# Reading a nanobody interface on an S4 domain, one mutation at a time

An exposed phenylalanine sits at the center of this binding site, and much of the nanobody gathers around it. The target is the RNA-binding S4 domain-containing protein from Oscillospiraceae, and the binder is a nanobody, or VHH. Every structure and every statement about binding here is the output of computational prediction; nothing has been measured at the bench.

Target sequence: MERISVKITTEYIKLDSLLKFAGIAETGGHAKEIVQEGDCLVNGETCTQRGKKIRPGDEVTVGDYVLEVSHGH

Starting nanobody sequence: QVQLQESGGGLVQAGSSLRLACAATGSLDGLITIGWYRQAPGKQRGMVAIINDRDISAYADSVKGRFTISRDNAKNTVYLQMNSLKPEDTATYYCHANLEVLVGGRPVNVHYWGQGTQVTVSS

Here is the predicted structure of the unmutated complex.
């Protein structure tokens, strides 16, 4: 498992946008497929909502990655 | 067409700081991410830090709390401030940009790499 620290400057980032930012999905369509097929865990629970709001303190697990989201600046 | 030019590498002692700069020429329209990867001899190239046009950033766990990525949009330049350098940080550091552009009306991701700058950290 590779851990990546993601720092957001907003209140949240949508799950599909997070996957696109991290390079796990190249396109919004690819991100949608990953999420809707149940390949994402948000705080350890399967999430199929591509628009799920990911906030500071959340963890997203997808494939071999763990994305730890926190507040930046 | 985008070109990326790294600068700021060098030989330093452990515990020192360096600041890398990546100057981009050409249009960054469609920017998904820009940032830094590194590769040491015998290792795979790995993400160090990336940032997008909304200042969302990501860091590899090994550099968290020591490195800071930032952008100067007026100069089309991305910086990596590297503090508390360790011998394990020794690598060639590459600037990378991922852009979404239209080719024949279709969105396509295009990846650009700089030539790299050497960072060597001695104990």
């Amino acid at each position: 498992m590779e851990r990546i620290s993601v720092k957001i400057t907003t209140e949240y980032i949508k799950l599909d946008s997070l996957l696109k930012f991290a390079g796990i999905a190249e396109t919004g369509g690819h991100a949608k497929e990953i999420v809707q097929e149940g390949d994402c865990l948000v705080n350890g629970e399967t999430c199929t909502q591509r628009g799920k709001k990911i906030r500071p303190g959340d963890e997203v697990t997808v494939g071999d990655y763990v994305l730890e989201v926190s507040h930046g600046h | 067409q985008v070109q990326l030019q790294e600068s700021g590498g060098g030989l330093v002692q452990a515990g020192s700081s360096l600041r890398l700069a990546c100057a981009a020429t050409g249009s960054l329209d469609g920017l998904i991410t820009i940032g830094w990867y590194r590769q040491a001899p015998g290792k795979q190239r790995g993400m160090v830090a990336i940032i997008n046009d909304r200042d969302i950033s990501a860091y590899a766990d090994s550099v968290k709390g020591r490195f800071t990525i930032s952008r100067d949009n007026a100069k089309n330049t991305v910086y990596l401030q590297m503090n508390s350098l360790k011998p394990e940080d020794t690598a060639t550091y590459y600037c990378h940009a991922n852009l979404e552009v239209l080719v024949g009306g279709r969105p396509v991701n295009v990846h650009y790499w700089g030539q790299g700058t050497q960072v060597t950290v001695s104990s």

Residues are numbered sequentially along each chain, not by an antibody scheme. The central phenylalanine is target F21. In the starting model, binder residues T33 in CDR1 and I50, N52, I56 and A58 in CDR2 all pack against it. On one side, CDR2 runs along a target strand, pairing backbone to backbone: S57 with K7, Y59 with S5, and the neighboring framework residue D61 with R3. On the other side, CDR3 meets charged target residues: E100 forms a salt bridge with K20, while N109 and H111 hydrogen-bond to E26.

Each variant below is built on the parent, meaning the best design so far. Before reading each outcome, try to guess it from the chemistry.

## CDR3 beside K20

The first variant is N98Y + E100D, both in CDR3. In the parent, N98 has no lasting contact with the target, while E100 holds its salt bridge with target K20. Tried together, the two mutations give binding that drops, per the model, so the parent stays unchanged. Y98 only grazes K20, A25 and E26, and D100 keeps the salt bridge. Aspartate is shorter than glutamate, but the contacts don't show which mutation does the harm.

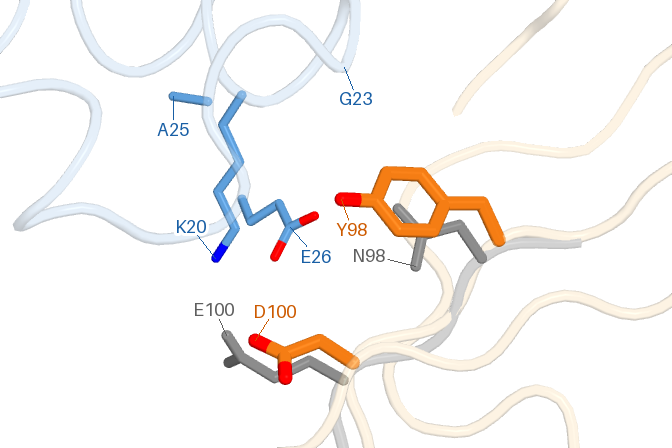
Close-up of N98Y + E100D near target residues K20, G23, A25 and E26, with the old side chains gray, the new ones orange and the target's residues blue. Only one of the repeated predictions is pictured each time, with dashes for its possible hydrogen bonds; the discussion ignores those that don't recur across predictions.

## The CDR2 strand beside F21

Next comes D55E + A58Q, in CDR2. The parent's D55 lightly touches target K7 and T9, and A58 packs against V6 and F21. This variant is predicted to lose a great deal of affinity for the target, and neither mutation is kept. The model no longer settles on a way for the binder to dock, so there are no new contacts to read. Glutamine is larger and more polar than alanine, which may suit the spot beside V6 and F21 poorly, but the pair can't be separated here.

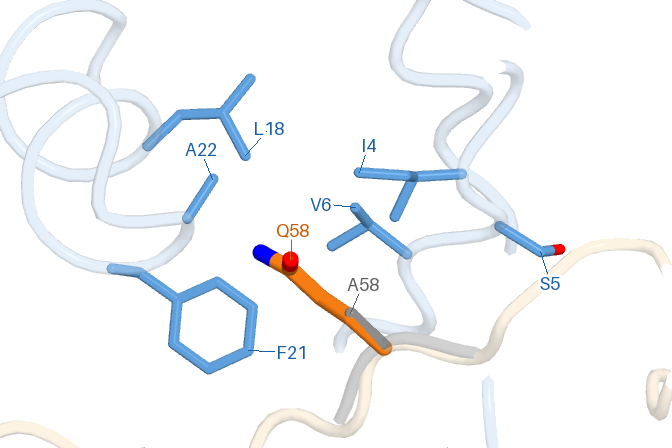
Close-up of A58Q, laid onto the earlier design's pose, near target residues I4, S5, V6, L18, F21 and A22.

A58I changes the same alanine on its own, this time to a greasy side chain. The starting contacts are again V6 and F21. The variant is modelled as engaging the target far less strongly than the parent does, and A58 stays. Once more the binder has no dependable placement. Since isoleucine is hydrophobic, polarity can't be the problem in this case; its extra bulk probably is.

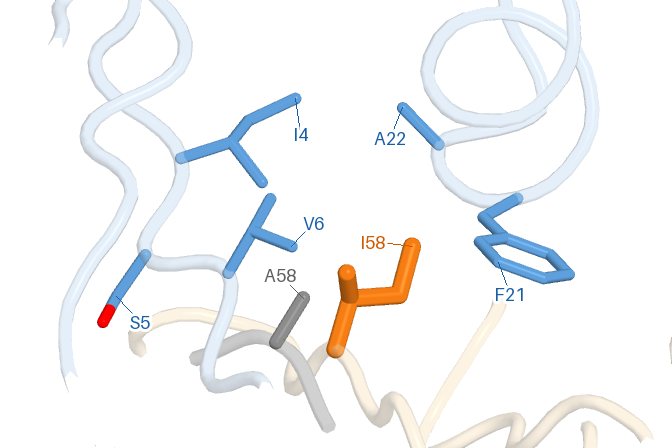
Close-up of A58I near target residues I4, S5, V6, F21 and A22.

I51L + S57A touches two more CDR2 positions. I51 makes only slight contact with F21, while S57 pairs with K7 through its backbone. Tried as a pair, they make binding drop sharply, per the model, and the parent is kept. The predicted docking falls apart. Both changes are small, and alanine still has a backbone that could pair with K7, so the parent's contacts don't explain the size of the loss.

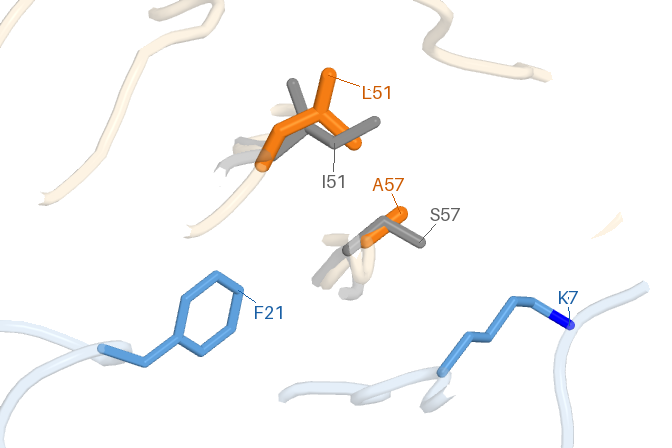
Close-up of S57A + I51L, laid onto the earlier design's pose, near target residues K7 and F21.

D55Y swaps a small acidic residue for a large aromatic one. D55 lies in CDR2, lightly touching K7 and T9. The variant is predicted to keep about the same affinity as the parent, which goes forward without the mutation. Y55 touches the same two residues just as lightly. A side chain with so little contact probably contributes little, whether charged or aromatic.

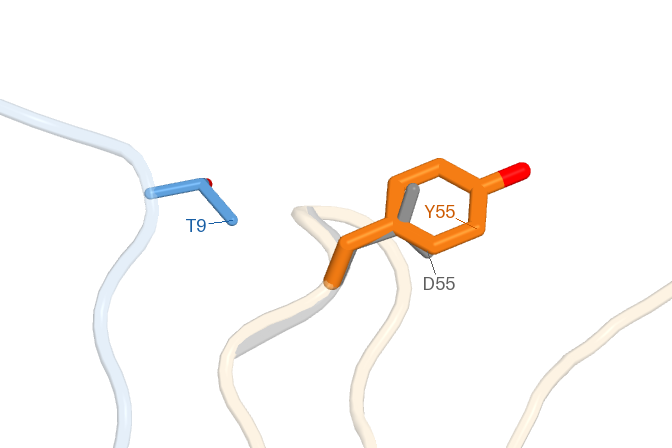
Close-up of D55Y near target residue T9.

I56T replaces a hydrophobic CDR2 residue that packs against both I8 and F21. The variant is modelled as engaging the target more strongly than the parent does, so T56 is carried forward. The new threonine still packs against F21 but gives up I8. Losing a contact while gaining predicted affinity is a useful surprise, and the listed contacts don't account for it.

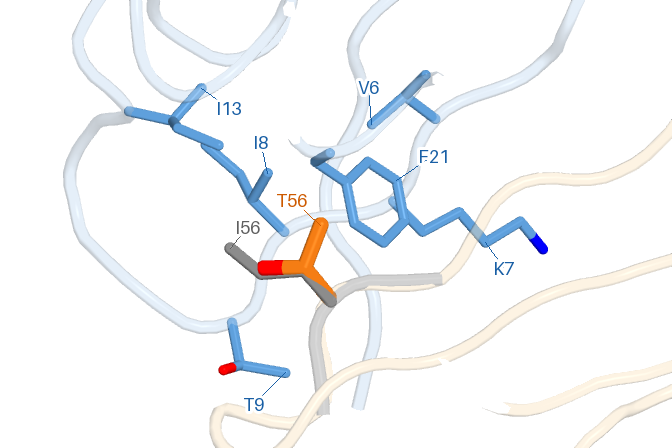
Close-up of I56T near target residues V6, K7, I8, T9, I13 and F21.

N52F offers a second aromatic ring to F21, which the parent's N52 already packs against from CDR2. Tried on the T56 parent, it makes binding drop steeply, per the model, and N52 remains. No stable arrangement of the two proteins emerges. Ring against ring sounds attractive, but phenylalanine is much bulkier than asparagine, and the space here is probably too tight.

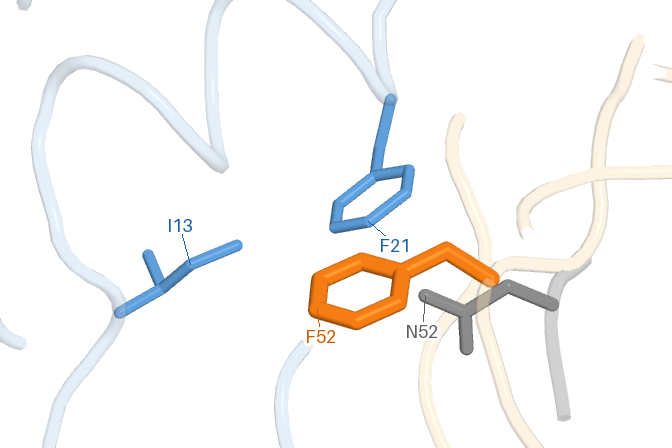
Close-up of N52F near target residues I13 and F21.

S57Y returns to the residue whose backbone pairs with K7. The variant is predicted to lose affinity for the target, and the parent keeps S57. Yet Y57 looks busy: it retains the backbone pairing, packs on K7 and G72, and its side chain hydrogen-bonds to the backbone of H73. Meanwhile, R54 loses its backbone hydrogen bond to T9, Y59 no longer packs on K7, and K64 no longer packs on S5. The large side chain probably gains its contacts at the expense of its neighbors.

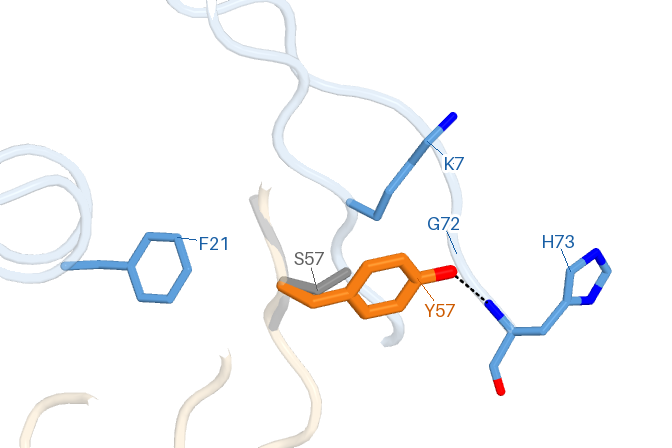
Close-up of S57Y near target residues K7, F21, G72 and H73.

T56I + S57T puts the original isoleucine back at position 56 and adds a methyl group at 57. In the parent, T56 packs on F21 and S57 pairs with K7. The variant is modelled as engaging the target far less strongly than the parent does, so neither change is kept. I56 regains its packing on I8 as well as F21, and T57 keeps the backbone pairing, but the salt bridge between E100 and K20 disappears. Losing that attraction between opposite charges may contribute, though the two mutations can't be judged separately.

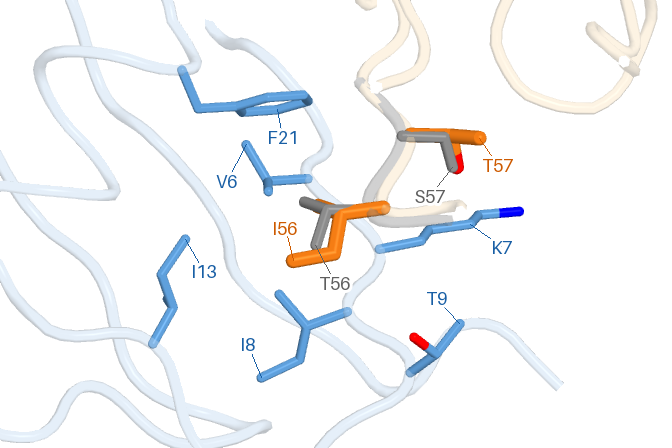
Close-up of T56I + S57T near target residues V6, K7, I8, T9, I13 and F21.

R54E + S57Q + N109S spans CDR2 and CDR3. R54 makes a backbone hydrogen bond to T9, S57 pairs with K7, and N109, in the current parent, packs on E26 without a hydrogen bond. Tried together, they make binding rise, per the model, and all three are carried forward. E54 and Q57 keep the backbone bonds of the residues they replace. S109 packs on E26 and also hydrogen-bonds to it, while the unchanged I32 and D55 now pack on K20 and T9. The added polar contact at E26 is a plausible contributor, but no single mutation can claim the gain.

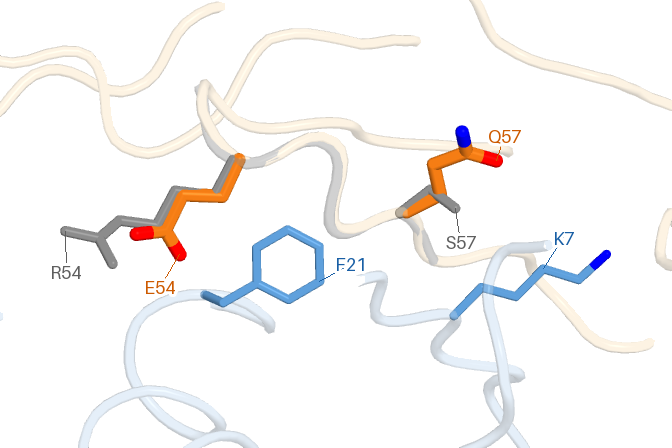
Close-up of S57Q + R54E near target residues K7 and F21.

## CDR3 and CDR1 around E26 and K20

S109D tests the new serine, which hydrogen-bonds to and packs on E26. The variant is predicted to lose much of its affinity for the target, and S109 stays. D109 only brushes K20, E26 and T27. I32 stops packing on K20, and H111 loses its hydrogen bond to E26. Aspartate and E26 are both negatively charged, so repulsion is the likely reason.

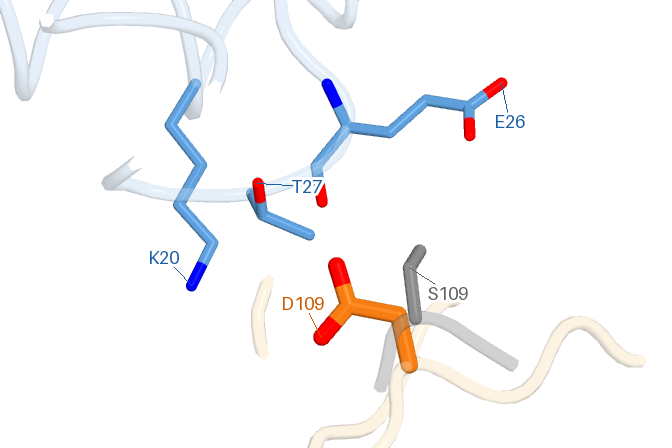
Close-up of S109D near target residues K20, E26 and T27.

I32L + I51L + S109G combines CDR1, CDR2 and CDR3. I32 packs on K20, I51 lightly touches F21, and S109 holds E26. The variant is modelled as engaging the target far less strongly than the parent does, and none of the three is retained. L32 has only a faint contact with K20, L51 touches F21 much as before, and G109 reaches nothing. D55 also stops packing on T9. Glycine has no side chain to offer E26, which probably matters, though the two leucines may share the blame.

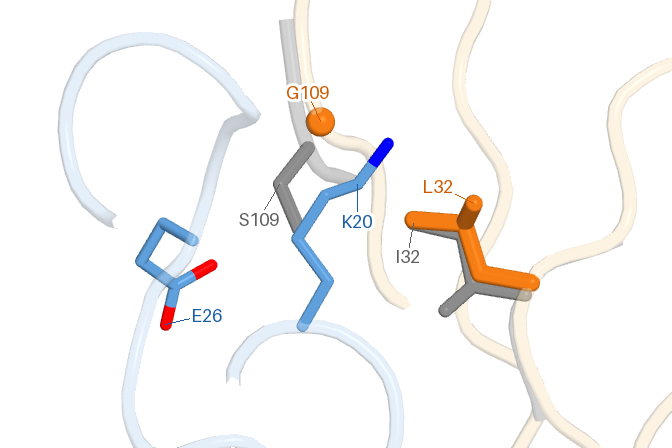
Close-up of I32L + S109G near target residues K20 and E26.

## CDR2 and its neighboring loops

I32L + N52D + T56I draws on CDR1 and CDR2. I32 packs on K20, while N52 and T56 both pack on F21. Tried as a set, they make binding drop heavily, per the model, and the parent is unchanged. No trustworthy docking is left to inspect. Aspartate brings a negative charge to a spot beside an aromatic ring, which may be unwelcome, but the three effects are tangled together.

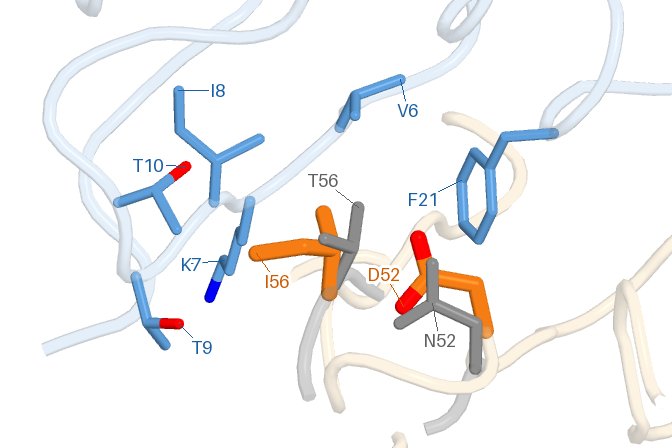
Close-up of T56I + N52D, laid onto the earlier design's pose, near target residues V6, K7, I8, T9, T10 and F21.

D55E + H111L pairs a CDR2 mutation with one in CDR3. D55 packs on T9, and H111 hydrogen-bonds to E26. The variant is predicted to lose affinity for the target, so both original residues stay. E55 makes just light contact with K7 and T9, L111 has no lasting contact, and S109 loses its hydrogen bond to E26. Leucine's side chain can't form hydrogen bonds, a likely cost beside E26, although D55E may also play a part.

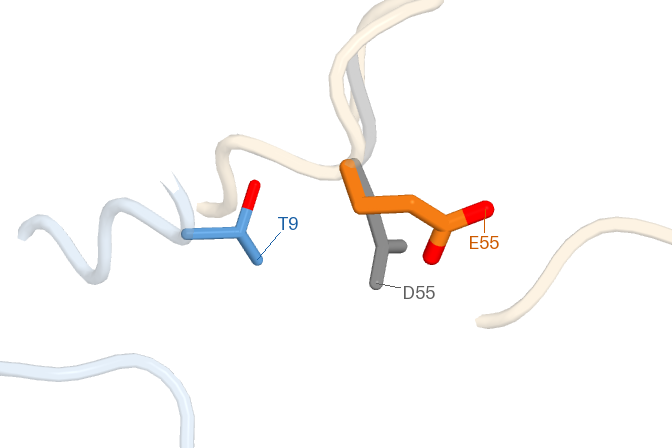
Close-up of D55E near target residue T9.

I50L + A58I + E100Q alters two residues that pack on F21, with A58 also touching V6, plus the partner of K20's salt bridge. The variant is modelled as engaging the target far less strongly than the parent does, and all three are dropped. The binder again has no reliable docked position. A58I had the same effect alone, so its bulk may be enough to explain the loss; what I50L and E100Q add is unknown.

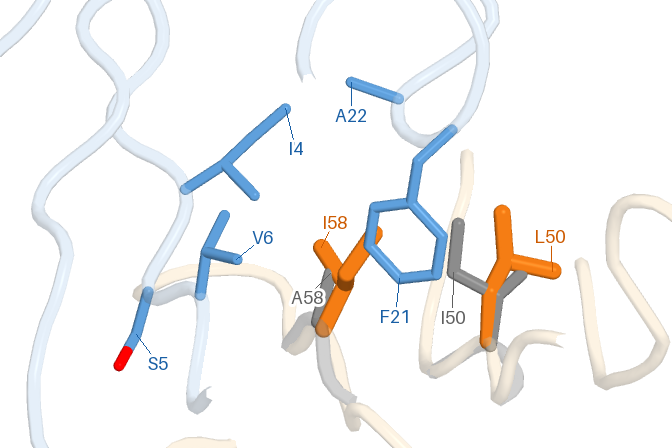
Close-up of A58I + I50L, laid onto the earlier design's pose, near target residues I4, S5, V6, F21 and A22.

## CDR1 and CDR3 on either side of F21

T33S + N98R trims a CDR1 residue that packs on F21 and places a long, positively charged side chain at a CDR3 position with no lasting contact. Tried together, they make binding rise, per the model, and both are carried forward. S33 still packs on F21. R98's side chain hydrogen-bonds to the backbone of K20, A25 and E26. Those new bonds are the likeliest source of the gain, though T33S is not tested alone.

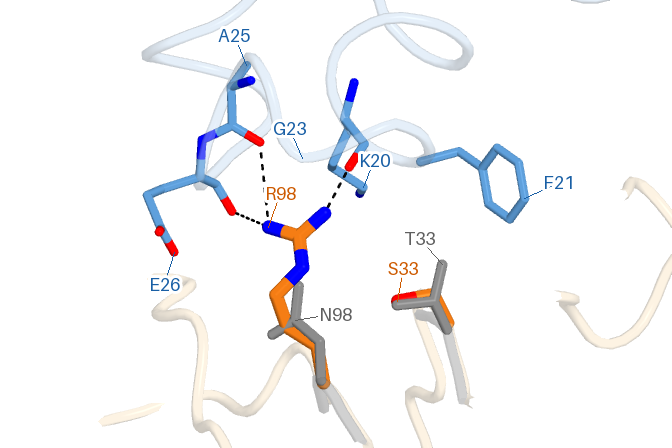
Close-up of N98R + T33S near target residues K20, F21, G23, A25 and E26.

S33W + I51W brings two large aromatic residues toward F21. S33 packs on it from CDR1, and I51 touches it lightly from CDR2. The variant is predicted to lose a large share of its affinity for the target, and the parent is retained. W33 packs on F21 and G23, W51 still makes only slight contact, and H111 loses its hydrogen bond to E26. The added bulk probably disturbs the fit, but the two tryptophans can't be told apart.

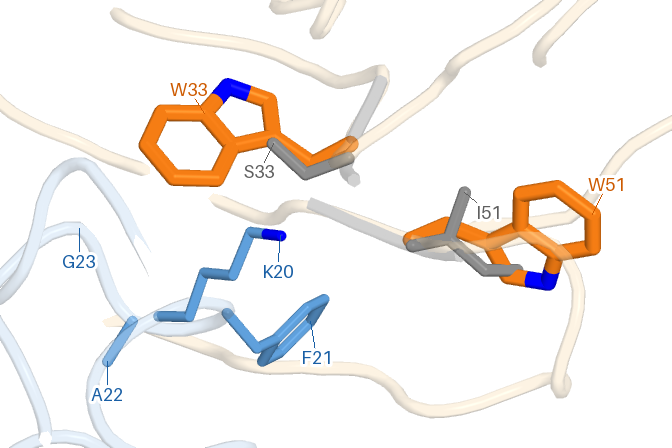
Close-up of S33W + I51W near target residues K20, F21, A22 and G23.

## What this target wants from a binder

The best design overall is therefore the parent left standing here. It carries T33S, R54E, I56T, S57Q, N98R and N109S, and is predicted to bind far more strongly than the starting nanobody.

Final nanobody sequence: QVQLQESGGGLVQAGSSLRLACAATGSLDGLISIGWYRQAPGKQRGMVAIINDEDTQAYADSVKGRFTISRDNAKNTVYLQMNSLKPEDTATYYCHARLEVLVGGRPVSVHYWGQGTQVTVSS

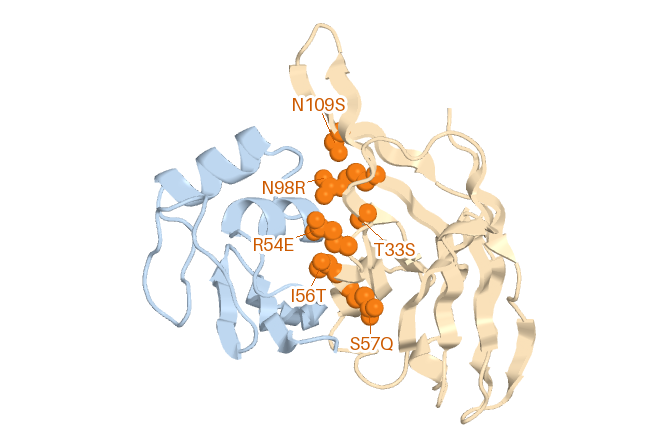
The whole final complex, with the target pale blue, the binder pale orange and the side chains that differ from the start shown as orange spheres.

Around F21, the predictions favor a close fit over more bulk. Position 58 wants alanine: isoleucine alone is enough to undo the predicted docking, and glutamine fares badly in a pair. Position 52 favors asparagine over phenylalanine, with aspartate doubtful because it was only tried in a group. Position 56 favors threonine over isoleucine, even though isoleucine touches more of the target. Serine is acceptable at 33, while tryptophan there is suspect.

Along the target strand, the backbone pairing of residues 57, 59 and 61 is worth protecting. Keeping it isn't sufficient, since S57Y retains the pairing and still loses predicted affinity. Glutamine at 57 is compatible with a gain, but arrives with other mutations. Position 55 tolerates tyrosine and looks like a minor contributor. Framework residue K64, which forms a salt bridge with target E68, was never varied, so its importance is an inference from contacts alone.

At the CDR3 end, the target offers K20 and E26, which carry opposite charges. The predictions favor an acidic residue at 100, facing K20, and a small polar one at 109, facing E26. Aspartate at 109 is the clearest thing to avoid. Histidine at 111 looks useful for its hydrogen bond to E26, and arginine at 98 for reaching the exposed backbone nearby, though both were only tested in pairs.

The broader lesson is to weigh each new contact against what it costs its neighbors. On this site, the predictions reward small side chains around F21 and well-matched polar groups beside K20 and E26. Whether the final design binds in reality remains unknown until someone tests it.